Tuning a nanobody against a Sarcina receiver domain

A phenylalanine on a loop of the target sat at the heart of the binding site, with side chains from all three CDRs of a nanobody gathered around it. The target was the cyclic-phosphate processing Receiver domain-containing protein from an unclassified Sarcina. All structures and binding outcomes here were predicted by computer, not measured.

Target sequence: MSLYIYIDDTRKPIFTDCIWAKDYEGAITAVENNAKDNHLIIDFDHDLGTEKTGYDLAKWLVANQYTGDFRVHSMYPVGHKNISDLLKQYGWREFY

Starting nanobody: DVQLVESGGGSVQAGGSLRLSCAASGRTSSTPFSAWFRQAPGKEREFVVAILKEFGVTSYADSVKGRFTISVDNAKDTVYLQMNSLKPEDTAVYYCAAMANPYEDDSDVDYWGLGTQVTVSS

This is the structural model for those sequences.
């Protein structure tokens, strides 16, 4: 099955069947609890309101050998590019 | 720019069914989310349903769950709304919406269709 994880520290997604992860630790928990049984679809933000960012999450995902589909909704172009370039190098597929 | 054209509206009796279509054209790759909103006379426009088109992830307003089904034909850039067990309170103008971000507030909609009228008689 597929699981949509929306990562944003302030803005709630409309999808009730997704996981809204509000920070780095929440996103890690969501992935660890669900990745065995689900194809991951992750929608990243860069700025999570804390010292850890969406790019830090992307690095964690790669280091732990997760894969999936992803999108970046951040309006910060450098953050977007950093996340996208890293994940694509390690087997993730970007959707827009 | 994205252009949205709704069709399929009309009049039915309560308990009936209608299927709405929303054909999209233009730069549709910038709007991965589609939604339907509706506006009844004298009321504010309200969210009905949304879909993340590529993966089929959906969310329905409580008032339509179990009766309405959204689907998509990505090859045709067309989104459908199957409306079953229609009630008089479903009477409204239905608007197709395209969005870059999946928020429920209609101020976050990037593109709107012109709307199609649905009328449900008791």
């Amino acid at each position: 099955m597929s699981l949509y994880i929306y990562i944003d520290d302030t803005r709630k997604p409309i999808f009730t069947d997704c996981i809204w992860a509000k920070d780095y630790e929440g996103a890690i928990t969501a992935v660890e609890n669900n990745a065995k049984d689900n194809h991951l679809i992750i929608d990243f933000d860069h700025d999570l309101g804390t010292e850890k960012t969406g790019y830090d999450l992307a690095k964690w995902l790669v280091a732990n050998q997760y894969t999936g589909d992803f999108r970046v909704h951040s309006m910060y172009p450098v953050g977007h590019k950093n996340i996208s370039d890293l994940l694509k190098q390690y087997g993730w597929r970007e959707f827009y | 720019d994205v252009q949205l054209v709704e069709s399929g509206g009309g009049s039915v009796q309560a308990g009936g069914s209608l299927r709405l279509s929303c054909a999209a054209s233009g730069r549709t790759s910038s709007t991965p989310f589609s939604a339907w909103f509706r506006q009844a006379p004298g009321k504010e426009r309200e969210f009905v349903v949304a879909i993340l088109k590529e993966f089929g992830v959906t969310s329905y307003a409580d008032s339509v769950k179990g009766r309405f089904t959204i689907s998509v034909d990505n090859a045709k850039d067309t989104v459908y709304l199957q409306m079953n067990s229609l009630k008089p309170e479903d009477t409204a103008v239905y608007y197709c919406a395209a969005m870059a971000n999946p928020y429920e507030d209609d101020s976050d909609v990037d593109y709107w269709g012109l709307g199609t009228q649905v009328t449900v008689s008791s």

With residues numbered sequentially along each chain, that phenylalanine was target F15. The binder's CDR2 lay over target Y4, I41 and F95, CDR3 met target Y6 and the loop from R11 to F15, and CDR1 reached target Y96. Each design was made from the best one so far, the incumbent, and compared with it.

1. With P102Y in the binder's CDR3, the complex was predicted to be far less stable. The proline had rested against target Y6 and F15, its backbone hydrogen-bonded to that of target I14. The mutant could not be placed reliably, so a poor fit of the larger ring was only an inference. The starting design remained the incumbent.

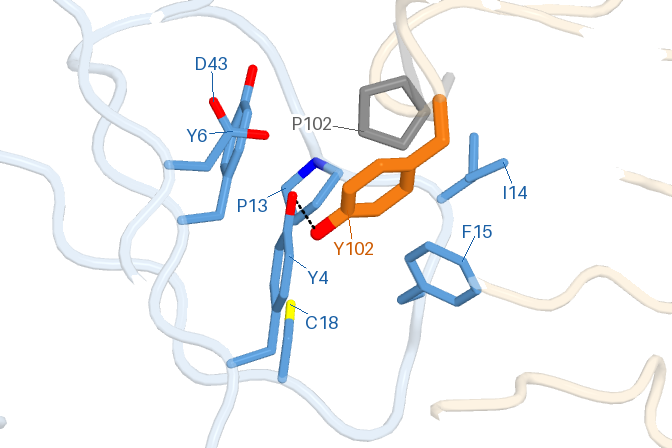
Binder P102Y, with the old side chain in gray, the new one in orange, and target residues including Y6, I14 and F15 in blue. Only one of the repeated predictions is pictured each time, with dashes for its possible hydrogen bonds; the text goes by what most predictions agree on, which may be fewer bonds.

2. F55M in CDR2 likely made a poorer binder than the incumbent and was dropped. Methionine reached the same target residues, I41, D69 and F95, and binder S59 gained a hydrogen bond to the backbone of target T16. A flat, rigid ring probably suited this patch better than a flexible chain.

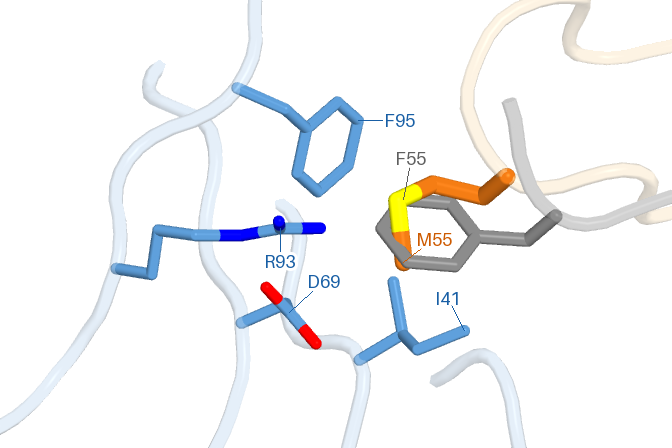
Binder F55M beside target I41, D69, R93 and F95.

3. Following T58H/S59I in CDR2, the nanobody was expected to bind far more weakly. Binder T58 had only grazed target F15 and D17, while S59 had touched F15 and hydrogen-bonded to the backbone of target I14. Isoleucine could not supply that bond, but with no dependable structure, neither mutation could be singled out. Both were discarded.

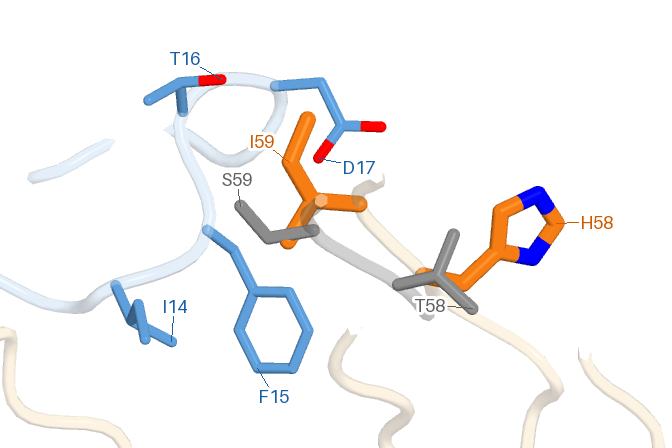
Binder T58H/S59I near target I14, F15, T16 and D17.

4. Predicted engagement of the target by the S29L/Y103H variant persisted about unchanged. Binder position 29, in CDR1, lost only a glancing contact with target Y96. In CDR3, histidine kept the hydrogen bond to target Y6 and the packing against Y6 and R11, though not K12. A smaller polar ring seemed adequate, but the incumbent stayed.

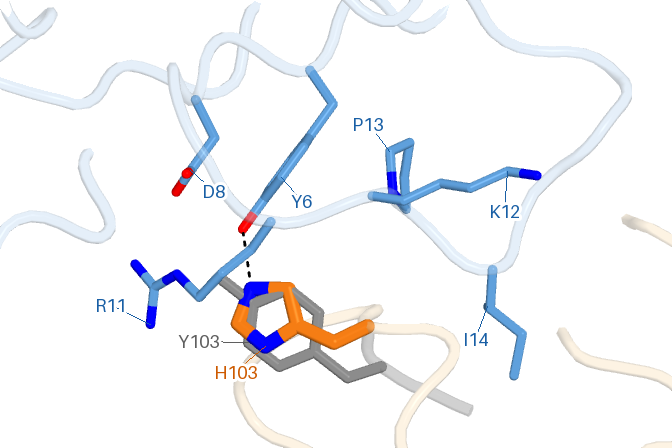
Binder Y103H with target Y6, R11 and K12.

5. P32I/L52M was predicted to reduce affinity sharply and was set aside. In CDR1, isoleucine added target R71 and F95 to the proline's contact with Y96. In CDR2, methionine still met target Y4 and F95, and elsewhere binder Y103 gained a hydrogen bond to target D8. These contacts did not explain the loss; proline's rigidity or leucine's branched shape may have mattered.

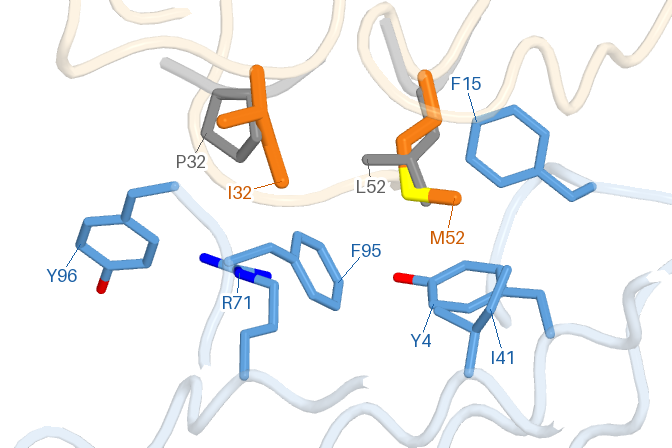
Binder P32I/L52M among target Y4, R71, F95 and Y96.

6. Once the binder acquired I51R/Y103S, the modelled complex was far less stable. Position 51, in CDR2, only brushed target F15 before and after. Serine gave up the tyrosine's contacts with target Y6, R11 and K12, and neighbouring binder P102 lost both Y6 and its backbone bond to target I14. A loosened CDR3 was a plausible cause, although the arginine might also have disturbed the nanobody's fold. Neither mutation was kept.

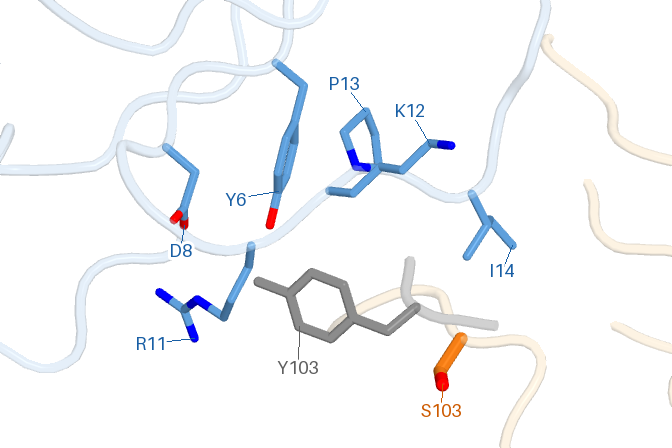
Binder Y103S facing target Y6, R11, K12 and I14.

7. F33W in CDR1 gave what was likely a poorer binder, so phenylalanine stayed. Tryptophan still lay against target Y4 and F15, but binder V57 came away from F15, and binder Y103 from target K12. The wider ring may have nudged the surrounding interface apart.

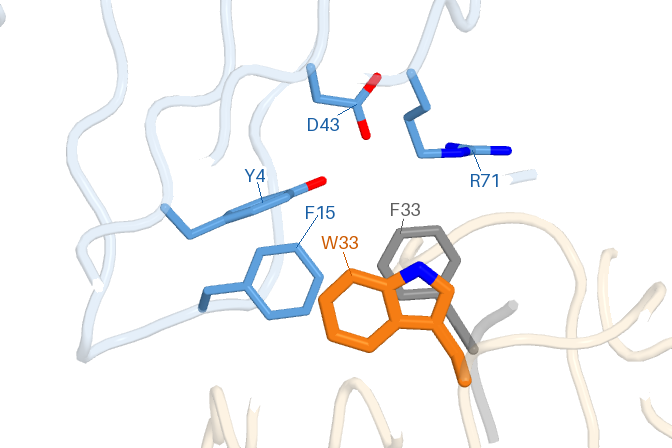
Binder F33W next to target Y4 and F15.

8. After A50I in CDR2, computed binding was about as strong as before. Isoleucine kept alanine's contact with target F15 and added target I14, while binder S59 lost its hydrogen bond to the I14 backbone. The gain and loss perhaps cancelled, and the incumbent stood.

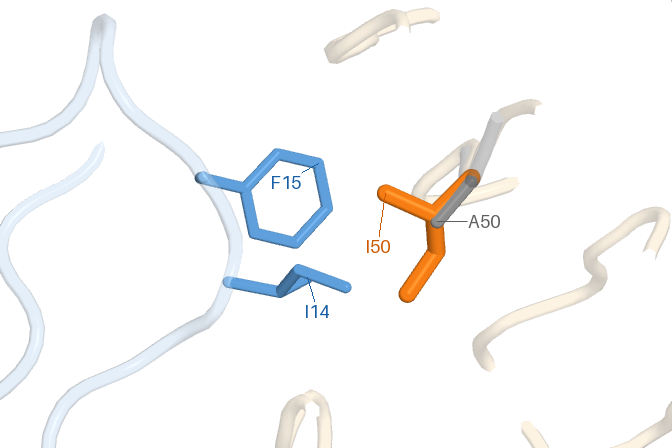
Binder A50I alongside target I14 and F15.

9. Modelled engagement by the S30G/N101H variant intensified, and it became the incumbent. Glycine in CDR1 skimmed target Y96, where serine had made no lasting contact. Histidine in CDR3 lightly touched target R71 and H73, much as asparagine had, but no longer Y6. Such faint contacts neither explained the gain nor showed which mutation supplied it.

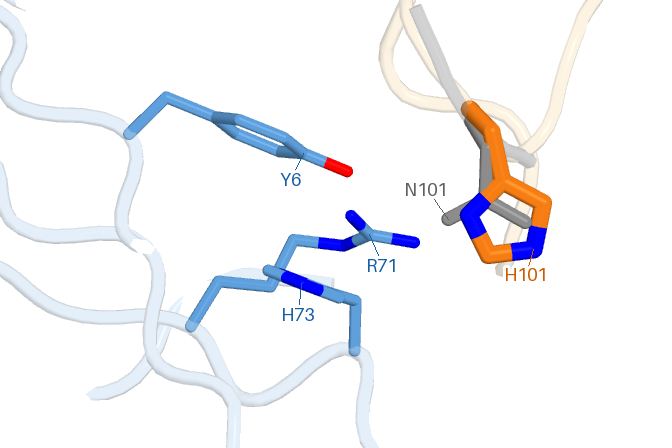
Binder N101H near target Y6, R71 and H73.

10. K53R/T58M in CDR2 was predicted to enhance affinity, and both mutations were carried forward. Neither lysine nor arginine at position 53 held on to the target, and methionine, like threonine, only grazed target F15, while a faint contact with target D17 disappeared. The contacts offered no explanation, though an effect on the loop's shape was possible.

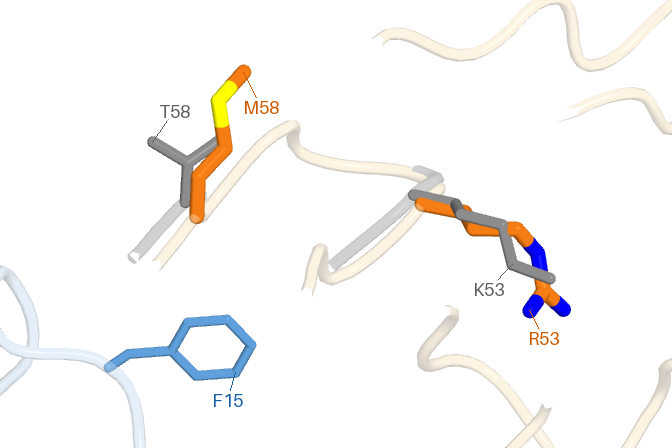
Binder K53R/T58M with target F15.

11. With S59F in CDR2, the complex was predicted to be more stable, and this design took over as incumbent. The ring traded serine's hydrogen bond to the target I14 backbone for packing against target Y4, F15 and C18. The binder's framework residues F37 and F47 gained target I14 and F15 respectively, and binder P32 gained target F95. Binder V57 left Y4 and F15, and binder Y103 lost its hydrogen bond to target Y6. Burying more nonpolar surface apparently outweighed those losses.

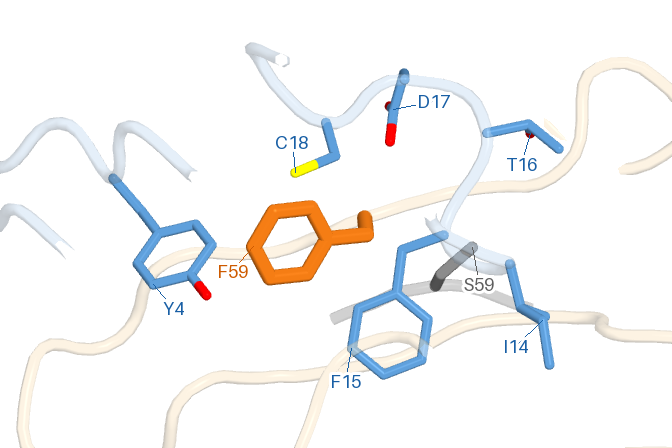
Binder S59F among target Y4, I14, F15 and C18.

12. G30D in CDR1 was likely on par with the incumbent and was not adopted. Glycine had just brushed target R71 and Y96, and aspartate found no stable partner, even with that arginine nearby. The position seemed too peripheral for the charge to matter.

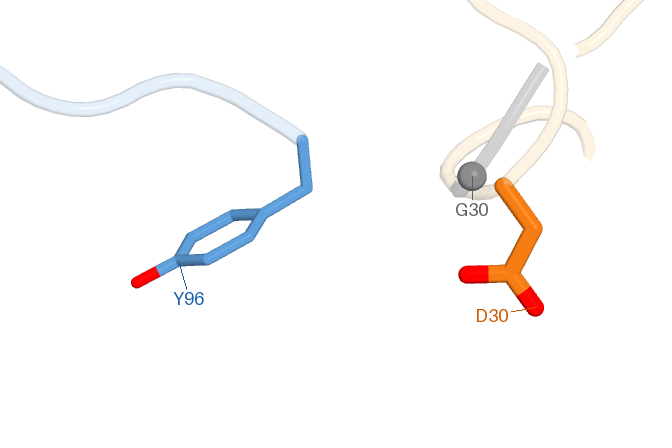
Binder G30D and target Y96.

13. Following L52D/Y103R, predicted binding was far weaker, and the pair was rejected. Binder L52 had nestled among target Y4, I41 and F95, while Y103 had leaned on target Y6 and R11 and hydrogen-bonded to the latter. No trustworthy arrangement emerged for the mutant. Burying a carboxylate in a nonpolar patch could have been costly, as could setting arginine beside the positive R11.

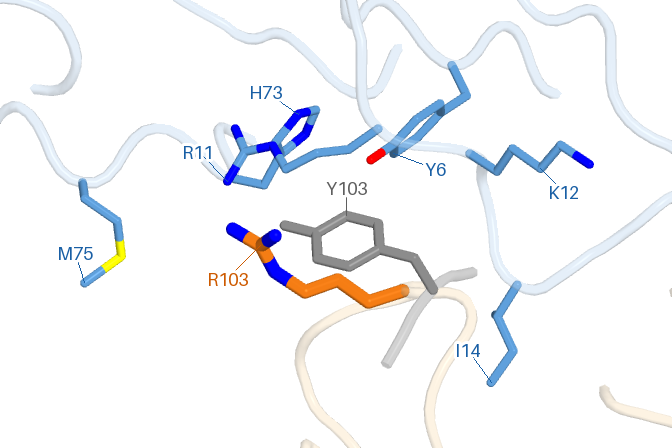
Binder Y103R near target Y6, R11 and K12.

14. Computed engagement by the P32A variant held roughly steady, leaving the incumbent in place. The CDR1 proline had lain against target R71, F95 and Y96, whereas alanine scarcely reached R71 and Y96. The salt bridge from binder E54 to target R93 also vanished, suggesting that neither it nor the proline was essential in this design.

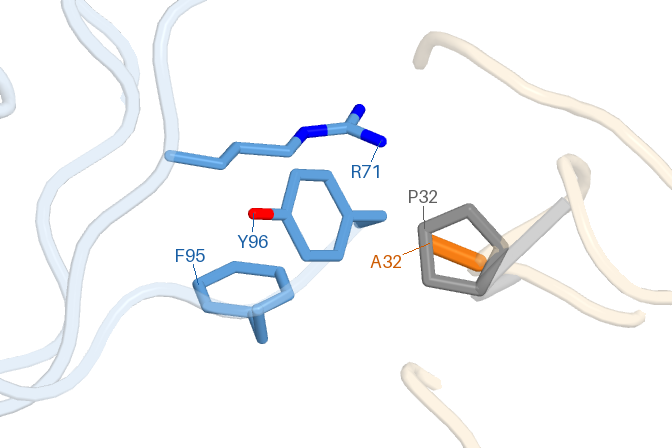
Binder P32A beside target R71, F95 and Y96.

15. H101W/P102G in CDR3 was predicted to reduce affinity greatly and was not retained. Tryptophan added target R71 to histidine's contact with H73. Glycine preserved the backbone bond to target I14 but shed the packing against target Y6, P13 and F15, and binder P32 lost target R71 and F95. An unfilled hollow and a floppier loop were plausible causes, though tryptophan's bulk could have contributed.

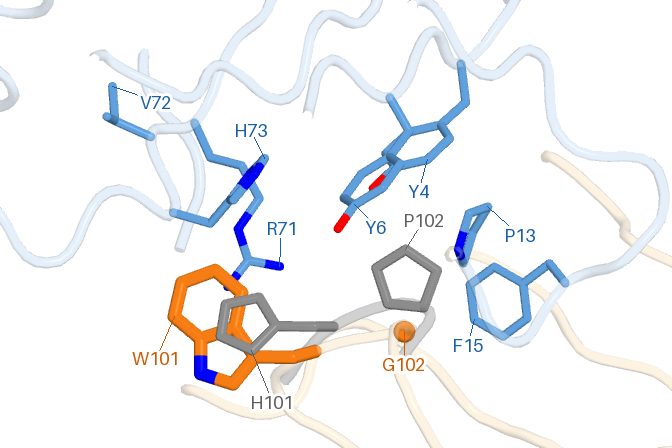
Binder H101W/P102G with target Y6, P13, F15, R71 and H73.

16. When the binder took on G30S/P102F, the computed complex was far less stable, so the incumbent stayed. Serine merely restored the starting residue in CDR1. Phenylalanine kept proline's contacts and added target Y4, yet binder P32 lost target R71 and F95, and binder H101 lost target H73. As with tyrosine in design 1, a large ring at 102 was the likelier culprit, perhaps by displacing its neighbours.

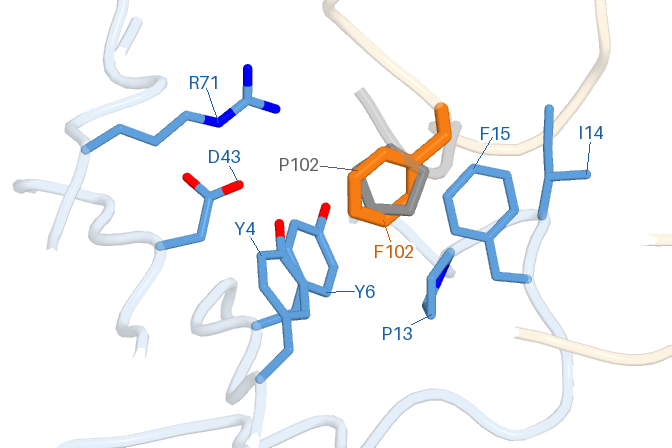
Binder P102F among target Y4, Y6, P13, I14 and F15.

17. P32R/L52F likely made a far poorer binder and was discarded. Binder P32 had contacted target R71, F95 and Y96, and L52 had contacted target Y4, I41 and F95. The mutant's placement was too uncertain to interpret. Arginine might have repelled target R71, or phenylalanine might have overfilled the leucine's space.

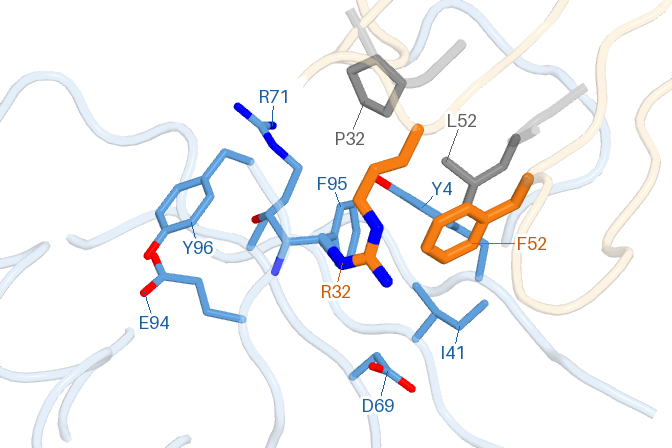
Binder P32R/L52F near target Y4, I41, R71, F95 and Y96.

The best overall was design 11, which carried S30G/K53R/T58M/S59F/N101H and was predicted to bind far better than the start. Its confidently modelled interface also tied target D17 to the binder's framework, through a hydrogen bond with the Y60 backbone and a salt bridge with K65.

Final nanobody: DVQLVESGGGSVQAGGSLRLSCAASGRTSGTPFSAWFRQAPGKEREFVVAILREFGVMFYADSVKGRFTISVDNAKDTVYLQMNSLKPEDTAVYYCAAMAHPYEDDSDVDYWGLGTQVTVSS

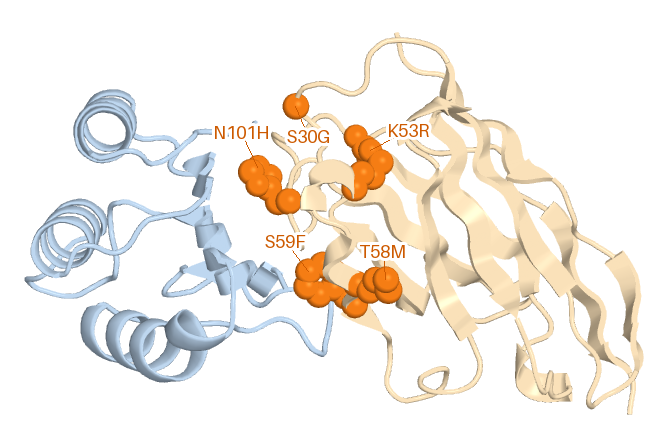
The whole final complex, with the target in pale blue, the binder in pale orange, and side chains that differ from the start as orange spheres.

The predictions favored a close-fitting nonpolar cover over target Y4, I14 and F15, supplied by binder F33, F37, F47 and F59. Only S59F was shown to help on its own; the other retained mutations came in pairs at the margins. Around target I41 and F95, binder position 55 did better with phenylalanine than methionine, and leucine was the safest choice at 52, although its replacements were never tested alone. In CDR3, the predictions favored proline at 102 and a polar ring, tyrosine or histidine, at 103 against target Y6 and R11.

The binder tolerated aspartate at 30, alanine at 32 and isoleucine at 50. The predictions argued against replacing binder P102, enlarging F33 and, less certainly, putting a charge at 52 or removing the ring at 103. Extra contacts alone did not ensure better predicted binding, and a side chain's shape appeared to matter as much as its reach.